# Design review: nanobody variants against a PadR-family regulator

The target is a transcription regulator PadR N-terminal domain-containing protein from Eubacteriales.

Target sequence: MANKNSFKKGTIELLLLSLLNTEDCYGYQMTQKIKQQSEGLITVTEGALYPILYRLVEQGYVTDYQKPAGKRLMRKYYHLEEDGITYFHSLLDDYHKVQSGVHKILSINLKEPEISQENE

Starting nanobody, numbered sequentially along the chain: EVQLLESGGGEVQPGGSLRLSCAASGFTVSDYVMSWYRQAPGKQREWVSVINVKGLIVYAESVKGRFTISRDNAKNTLYLQMSSLRAEDTAVYYCARTDRRRGLPAYDSWGQGTLVTVKP

Structure prediction before any mutation:
């Protein structure tokens, strides 16, 4: 469990920041937006999401605040700060570099013959 | 009132260079997160580069190494120096100032744009 999620954790962080780049969100809302916007291909549990948000708040990239959500409910919202905007774009650039690199390697090593396998 | 005026667009051969300017009024460019975006015909607007208040700069992977964002505080102007231009760089380029307010969607102030055409 611990070792297989390093790549996925970095991707989740980028996705959370992208949501906050458009508006303040609360945790459950972010899980639902990720599922909806990915058409179900990416799901994030609240258990995976909140440690990432805590770290982002600790680093000053995001702040949290509470807002009434009804008569007796308070809901914790997250807000992307100015340094967080720059961090988000840095992560987006890193993601594009990794994706480009992965594509190049896979293109070389998984390239299939375009012609039929006549010996089959 | 907040105004952004892009200029410097034009037609250019592949491999050529252009310098785009964004003259700002009604605010000081160094006090805000400033960005360049572009929109090719029939496509969604895409982010190109950002500079934050602290002067940290990030570029989209597609333009990194070819484009340089900068600002001149004395002229209150944001710049985008473009070199090694390619056909896919053809777009209307927009300068943007980002405002974020807690509890509301992010708000960008945009200019009217300047057209860059790179001949095939």
């Amino acid at each position: 469990m611990a070792n297989k999620n390093s790549f996925k954790k970095g991707t989740i962080e980028l996705l959370l920041l992208s949501l906050l780049n458009t508006e303040d969100c609360y945790g459950y809302q972010m899980t639902q937006k990720i599922k909806q916007q990915s058409e179900g291909l990416i799901t994030v549990t609240e258990g995976a999401l909140y440690p990432i948000l805590y770290r982002l708040v600790e680093q000053g990239y995001v702040t949290d605040y509470q807002k009434p959500a009804g008569k007796r409910l308070m809901r914790k919202y997250y807000h992307l700060e100015e340094d967080g905007i720059t961090y988000f774009h840095s992560l987006l650039d890193d993601y594009h570099k990794v994706q480009s690199g992965v594509h190049k390697i896979l293109s070389i090593n998984l390239k299939e013959p375009e012609i039929s396998q006549e010996n089959e | 009132e907040v105004q952004l005026l892009e200029s410097g667009g034009g037609e250019v051969q592949p491999g050529g260079s252009l310098r785009l300017s964004c003259a700002a009024s009604g605010f000081t460019v160094s006090d805000y997160v400033m960005s360049w975006y572009r929109q090719a015909p029939g496509k969604q607007r895409e982010w190109v580069s950002v500079i934050n208040v602290k002067g940290l700069i990030v570029y989209a992977e597609s333009v990194k190494g070819r484009f340089t964002i900068s600002r001149d505080n004395a002229k209150n102007t944001l710049y985008l120096q473009m070199s090694s231009l390619r056909a896919e760089d053809t777009a209307v380029y927009y300068c943007a100032r980002t405002d974020r307010r807690r509890g509301l969607p992010a708000y960008d102030s945009w200019g009217q744009g300047t057209l860059v055409t790179v001949k095939p």

All structures, and every gain or loss described here, are computational estimates rather than measurements.

## Trial 1: Leu56Ile/Arg100Tyr/Ala106Pro

These substitutions change CDR2 at position 56 and CDR3 at 100 and 106. The starting design cannot be placed reliably on the target, so its contacts are unknown. Carrying all three, the nanobody is predicted to be a weaker binder. Its placement is also uncertain, leaving no contacts to explain the drop.

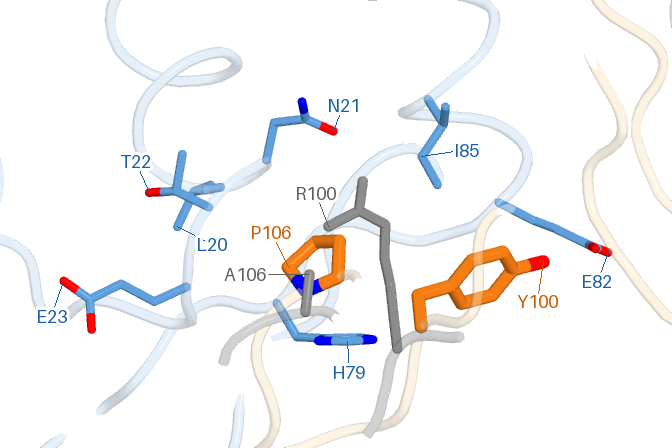
Arg100Tyr and Ala106Pro near target Asn21, Thr22 and His79, with old side chains gray, new ones orange and target residues blue. These views use one predicted model apiece and draw its polar contacts as dashes; the description keeps to bonds found in a majority of the models.

## Trial 2: Val33Ala/Val58Ala/Gly103Thr

The starting design's Val33 in CDR1 and Val58 in CDR2 shrink, while Gly103 in CDR3 gains a branched side chain. Modelled association is disfavored relative to the start. Lost hydrophobic surface or loop flexibility could contribute, but there is no dependable structure to check.

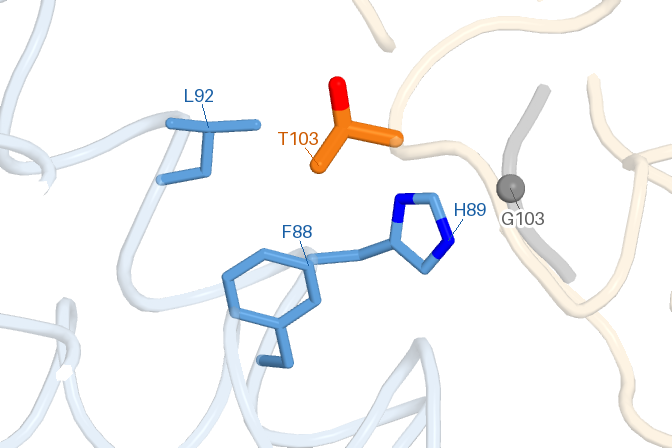
Gly103Thr near target Phe88, His89 and Leu92, with the old binder overlaid on the new pose.

## Trial 3: Asn52Trp

A bulky aromatic replaces the small, polar Asn52 in CDR2. Checked in silico, this looks like a downgrade from the start. The binding mode stays unresolved, so a poor fit for the ring is only a guess.

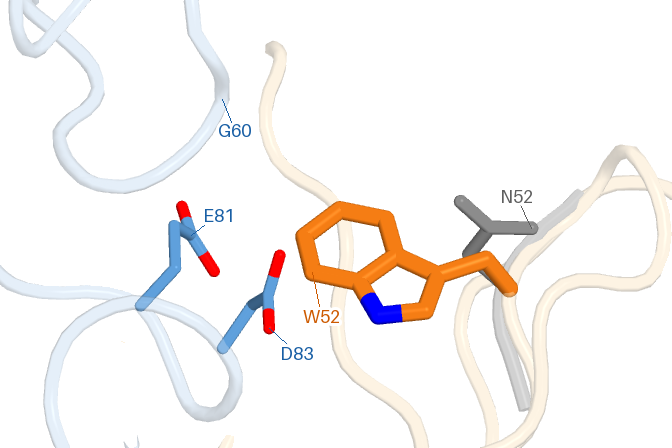
Asn52Trp near target Gly60, Glu81 and Asp83, with the old binder overlaid on the new pose.

## Trial 4: Val33Gln/Val58Tyr

The binder's Val33 and Val58 both become larger and more polar. Predicted binding worsens relative to the start. With no reliable placement, neither substitution can be tied to a particular contact.

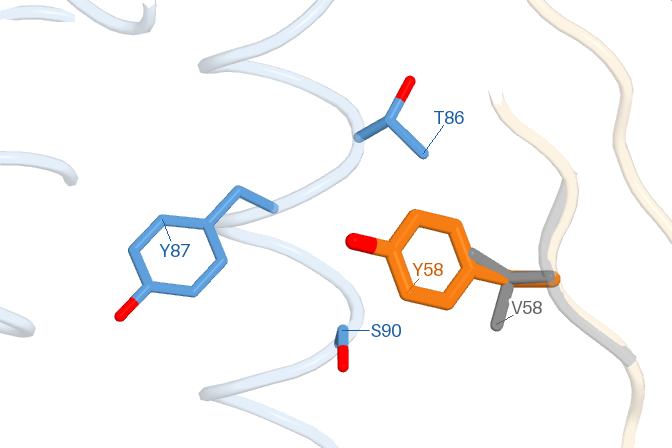
Val58Tyr near target Thr86, Tyr87 and Ser90, with the old binder overlaid on the new pose.

## Trial 5: Val58Ile/Arg100Val

Binder position 58 grows by one carbon, and position 100 loses its length and positive charge. Edited this way, the nanobody is expected to bind less strongly, again with no clear structure to say why. The start remains the best design so far.

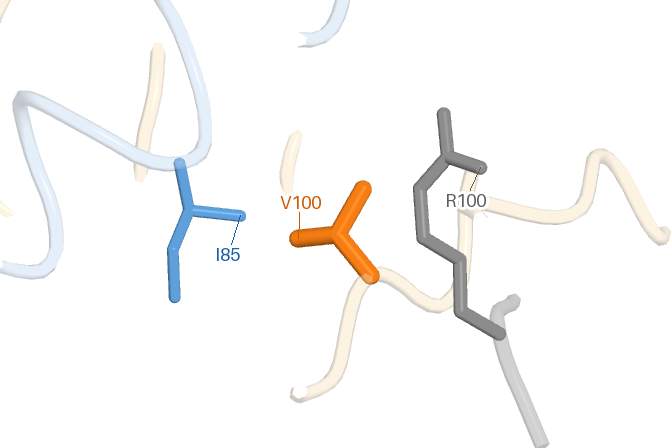
Arg100Val near target Ile85, with the old binder overlaid on the new pose.

## Trial 6: Val53Ser

In CDR2, hydrophobic Val53 gives way to a small side chain bearing a hydroxyl. As a result, predicted affinity increases greatly, and the binder now has a well-defined position on the target.

Ser53 hydrogen-bonds through both its side chain and its backbone to Glu82, on a target helix. A hydroxyl can donate to a carboxylate where valine's methyl groups cannot, which probably helps anchor the loop. Val53Ser is carried forward.

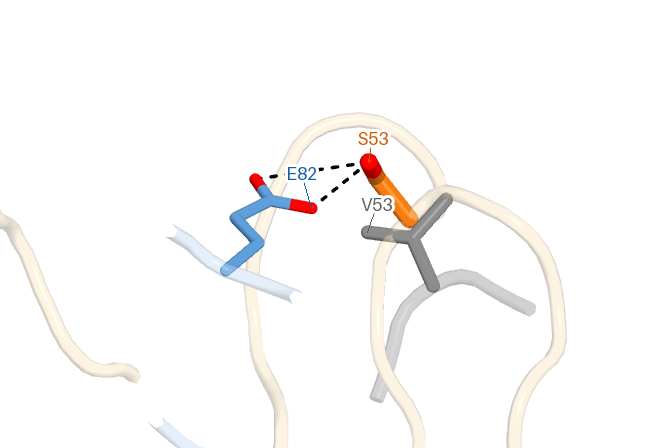
Val53Ser beside target Glu82.

## Trial 7: Val33Arg/Arg102Ile

Binder Val33 rests against target Glu82 and Ile85. In CDR3, Arg102 hydrogen-bonds to target Thr63 and lies against Tyr65 and His79. With both replaced, the nanobody is predicted to be a much weaker binder than the best design so far, and its placement becomes uncertain. Arginine may crowd the space valine fills, although this pair does not separate the two effects.

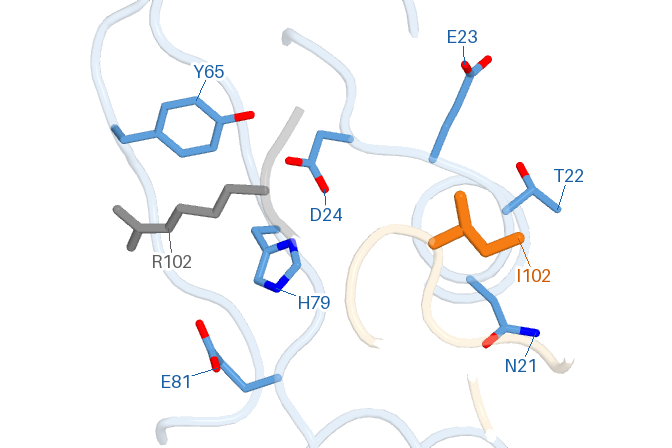
Arg102Ile near target Asp24, Tyr65 and His79, with the variant overlaid on the earlier design's pose.

## Trial 8: Leu56Arg/Arg102Ile

The same Arg102 substitution now accompanies a change at binder Leu56, which sits against target Thr86. Computed association is favored over the best design so far.

Ile102 gives up the hydrogen bond to target Thr63 but keeps contact with the strand residues Tyr65 and His79, whose rings plausibly suit a hydrophobic partner. Arg56 only grazes target Asp83 and Thr86, and binder Arg100 stops resting on target Asn21. Both substitutions are kept. Since Ile102 is tolerated here, Val33Arg becomes the likelier culprit in trial 7.

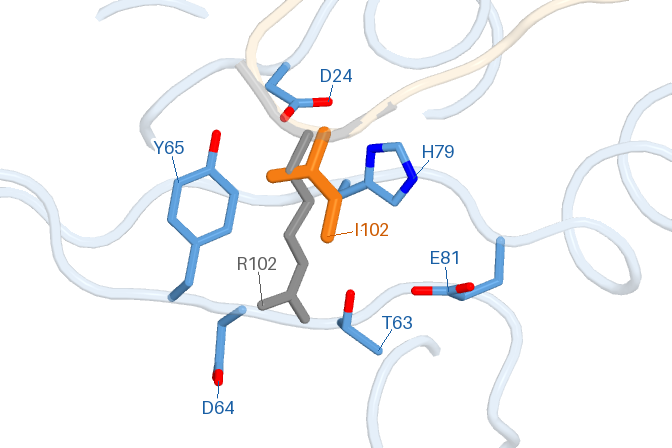
Arg102Ile near target Thr63, Tyr65 and His79.

## Trial 9: Thr98Tyr

Thr98 in CDR3 makes only marginal contact with target Ile85. In silico, tyrosine here looks like a major downgrade from the best design so far.

The ring meets target Asn21 and Ile85, but the binder shifts. Its Ile102 leaves target Tyr65 and His79, and its Gly103 loses a backbone hydrogen bond to target Asp24. In this sequence context, accommodating the ring appears to cost contacts further along the loop.

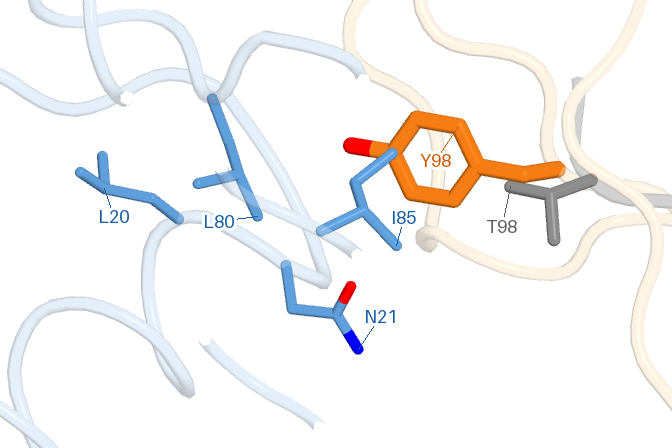
Thr98Tyr near target Leu20, Asn21, Leu80 and Ile85.

## Trial 10: Arg56Leu

Binder Arg56, lightly touching target Asp83 and Thr86, reverts to leucine. Modelled binding worsens, so the trial 8 design stays. Leu56 settles against target Thr86 again, yet closer contact does not compensate. Arginine's advantage in this background may be a longer-range attraction to target Asp83 and its acidic neighbors.

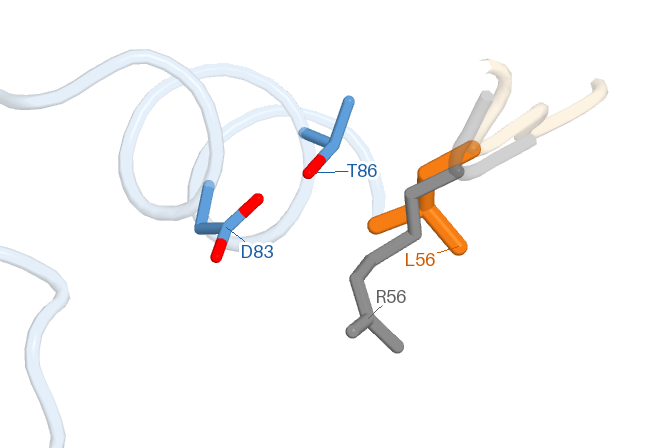
Arg56Leu beside target Asp83 and Thr86.

## Trial 11: Arg100Tyr/Pro105Thr/Ala106Ser

Binder Arg100 forms a salt bridge with target Asp24, hydrogen-bonds to the Leu20 backbone, and contacts Glu23, His79 and Ile85. Binder Pro105 brushes target Thr22 and Glu23, while binder Ala106 lies against Thr22, their backbones hydrogen-bonded.

With these three replaced, the nanobody is expected to bind far less strongly than the best design so far. No dependable placement remains. Losing the arginine's polar network is a plausible cause, but the other substitutions may also disturb the loop.

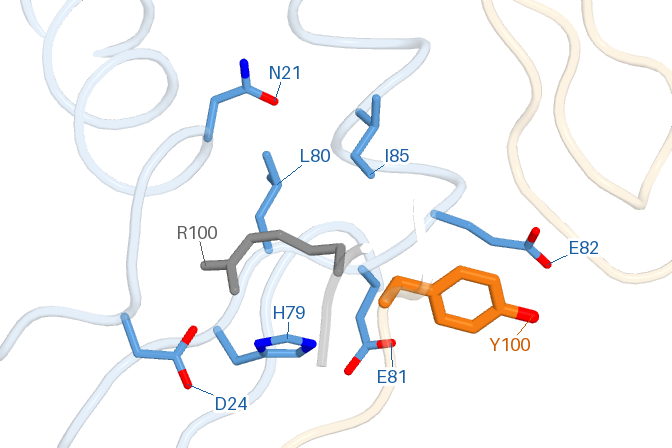
Arg100Tyr near target Asn21, Asp24, His79 and Ile85.

## Trial 12: Val33Arg/Val58Leu

Both binder valines lean on the target's helical surface, Val33 on Glu82 and Ile85, and Val58 on Thr86 and Ser90. After the substitutions, computed affinity decreases sharply from the best design so far, and the binding mode is unresolved. Val33Arg is again part of a large loss, consistent with crowding, though Leu58 may contribute.

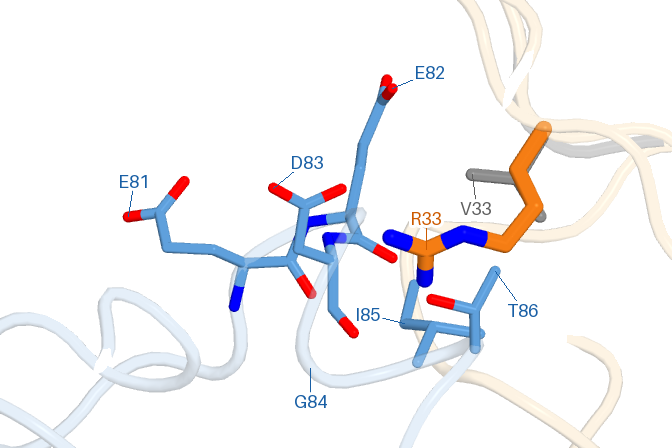
Val33Arg near target Glu82, Ile85 and Thr86, with the variant overlaid on the earlier design's pose.

## Trial 13: Arg101Ser/Gly103Ala

Binder Arg101 just reaches target His79, and the backbone of binder Gly103 hydrogen-bonds to target Asp24. Carrying this pair, the nanobody is predicted to be far weaker than the best design so far, and it cannot be placed with confidence. The loop may need a backbone shape that glycine adopts easily, although the lost charge at 101 could also matter.

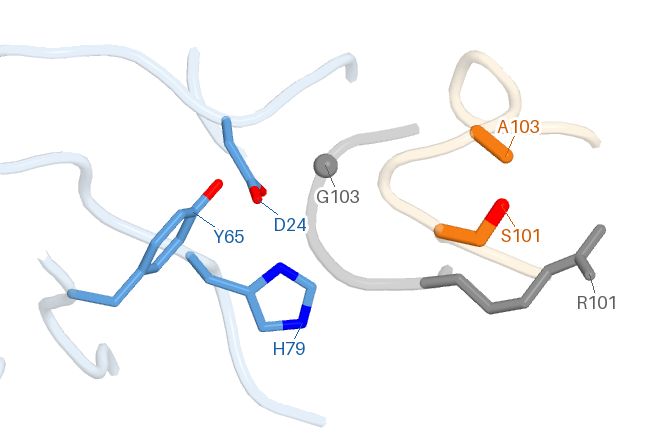
Arg101Ser and Gly103Ala near target Asp24, Tyr65 and His79, with the variant overlaid on the earlier design's pose.

## Trial 14: Arg56Leu/Thr98Tyr/Arg101His

All three binder residues make only glancing contacts: Arg56 with target Asp83 and Thr86, Thr98 with Ile85, and Arg101 with His79. For this variant, modelled association is favored over the best design so far.

Tyr98 now lies against target Ile85 and His89 and hydrogen-bonds to the latter, while binder Ile102 and Gly103 keep their contacts. Leu56 skims target Asp83 and Thr86, and His101 skims Asp24 and His79.

Arg56Leu and Thr98Tyr each lose ground alone, so context evidently matters. His101 may let the loop seat the tyrosine differently, but it is never tested by itself. All three are carried forward.

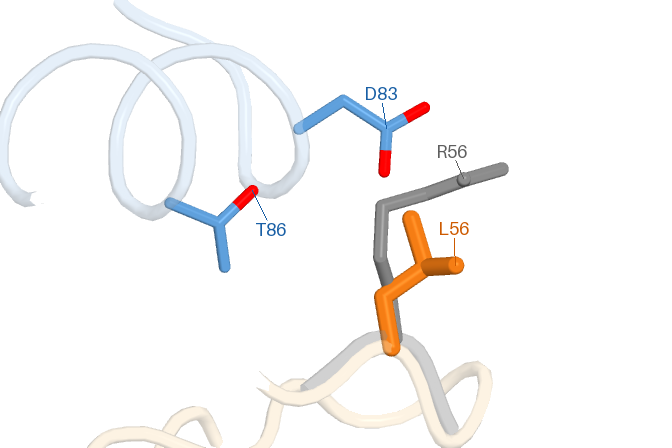
Arg56Leu near target Asp83 and Thr86.

## Trial 15: Arg100Lys/Ile102Leu/Pro105Leu

Binder Arg100 now hydrogen-bonds to the side chain and backbone of target Asn21. Binder Ile102 contacts target Tyr65 and His79, and Pro105 brushes target Thr22 and Glu23. With the substitutions, predicted binding falls far below that of the best design so far.

The binder shifts. Lys100 gains a salt bridge to target Asp24 and a hydrogen bond to His79, but Leu102 has no stable partner and Leu105 scarcely reaches target Leu92. Binder Tyr98 switches its hydrogen bond from target His89 to Asn21, and framework Glu61 loses its salt bridge to target Lys97. The new contacts apparently fail to repay these losses.

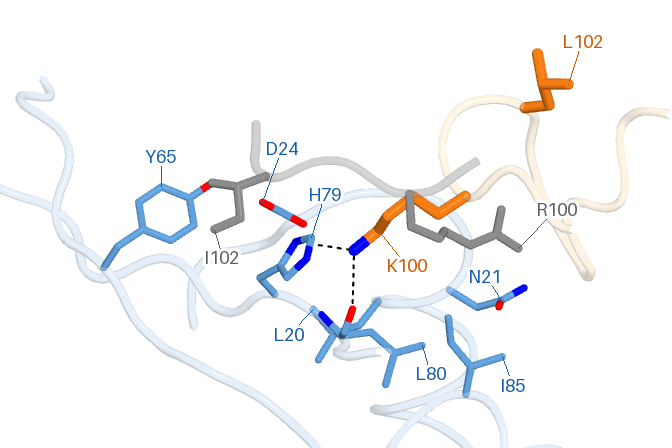
Arg100Lys and Ile102Leu near target Asn21, Asp24, Tyr65 and His79.

## Trial 16: Tyr98Asp/Gly103Lys

Charged residues replace binder Tyr98, which engages target Ile85 and His89, and binder Gly103, whose backbone bonds to target Asp24. Predicted binding worsens greatly against the best design so far, and no reliable placement survives. Aspartate probably cannot replace the ring's packing, and lysine may restrict the loop, but their effects are not separated.

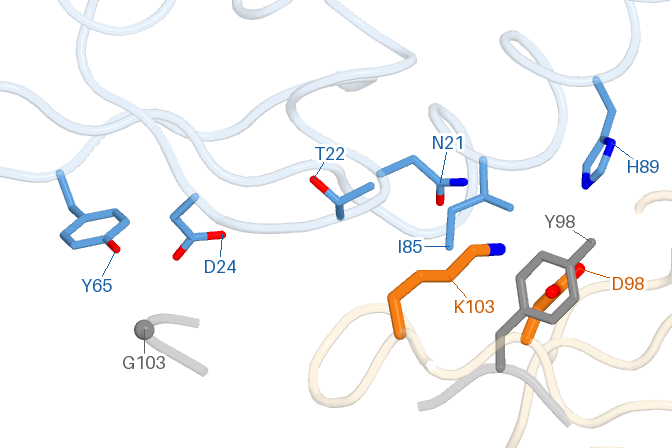
Tyr98Asp and Gly103Lys near target Asp24, Ile85 and His89, with the variant overlaid on the earlier design's pose.

## Val53Ser/Thr98Tyr/Arg101His/Arg102Ile

The trial 14 design is the best overall, with position 56 back at its original leucine. Its predicted binding is far better than the start's, and its modelled interface is moderately confident.

Final sequence: EVQLLESGGGEVQPGGSLRLSCAASGFTVSDYVMSWYRQAPGKQREWVSVINSKGLIVYAESVKGRFTISRDNAKNTLYLQMSSLRAEDTAVYYCARYDRHIGLPAYDSWGQGTLVTVKP

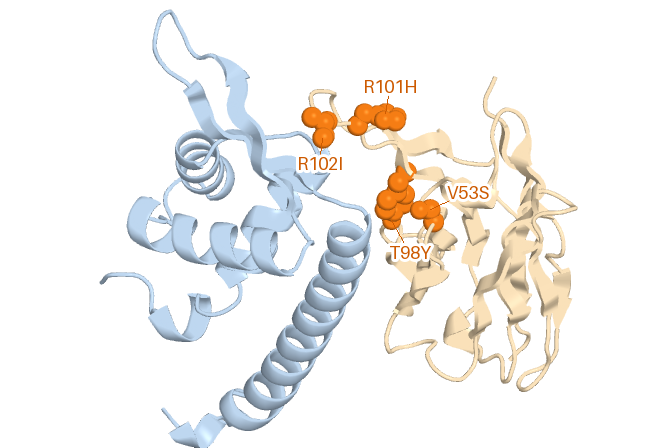
The final complex, with the target pale blue, the binder pale orange and side chains that differ from the start as orange spheres.

## What the predictions favor

Along the target helix running from Glu82 to Lys97, the clearest preference is a small hydrogen-bond donor at binder position 53, facing Glu82. Nearby, binder Asn52 and Lys54 give target Asp83 polar and positive partners. Compact valines at 33, 50 and 58 provide packing, and framework Trp47 covers target His89 and Asp93. Binder Glu61 pairs with target Lys97, despite lying near the like-charged Asp93. Tyrosine at 98 suits target Ile85 and His89, but is favored only in the variant that also has Leu56 and His101.

Elsewhere in CDR3, the favored design has arginine at 100 bonding to target Asn21 and hydrophobic isoleucine at 102 against target Tyr65 and His79. The small Gly103 and Ala106 make backbone hydrogen bonds to target Asp24 and Thr22, respectively.

The predictions argue against tryptophan at binder position 52. They also disfavor arginine at 33 and replacement of Val58, Arg100 or Gly103, although that evidence comes only from combined substitutions. Overall, they favor adding contacts only where the existing CDR3 contacts stay in place.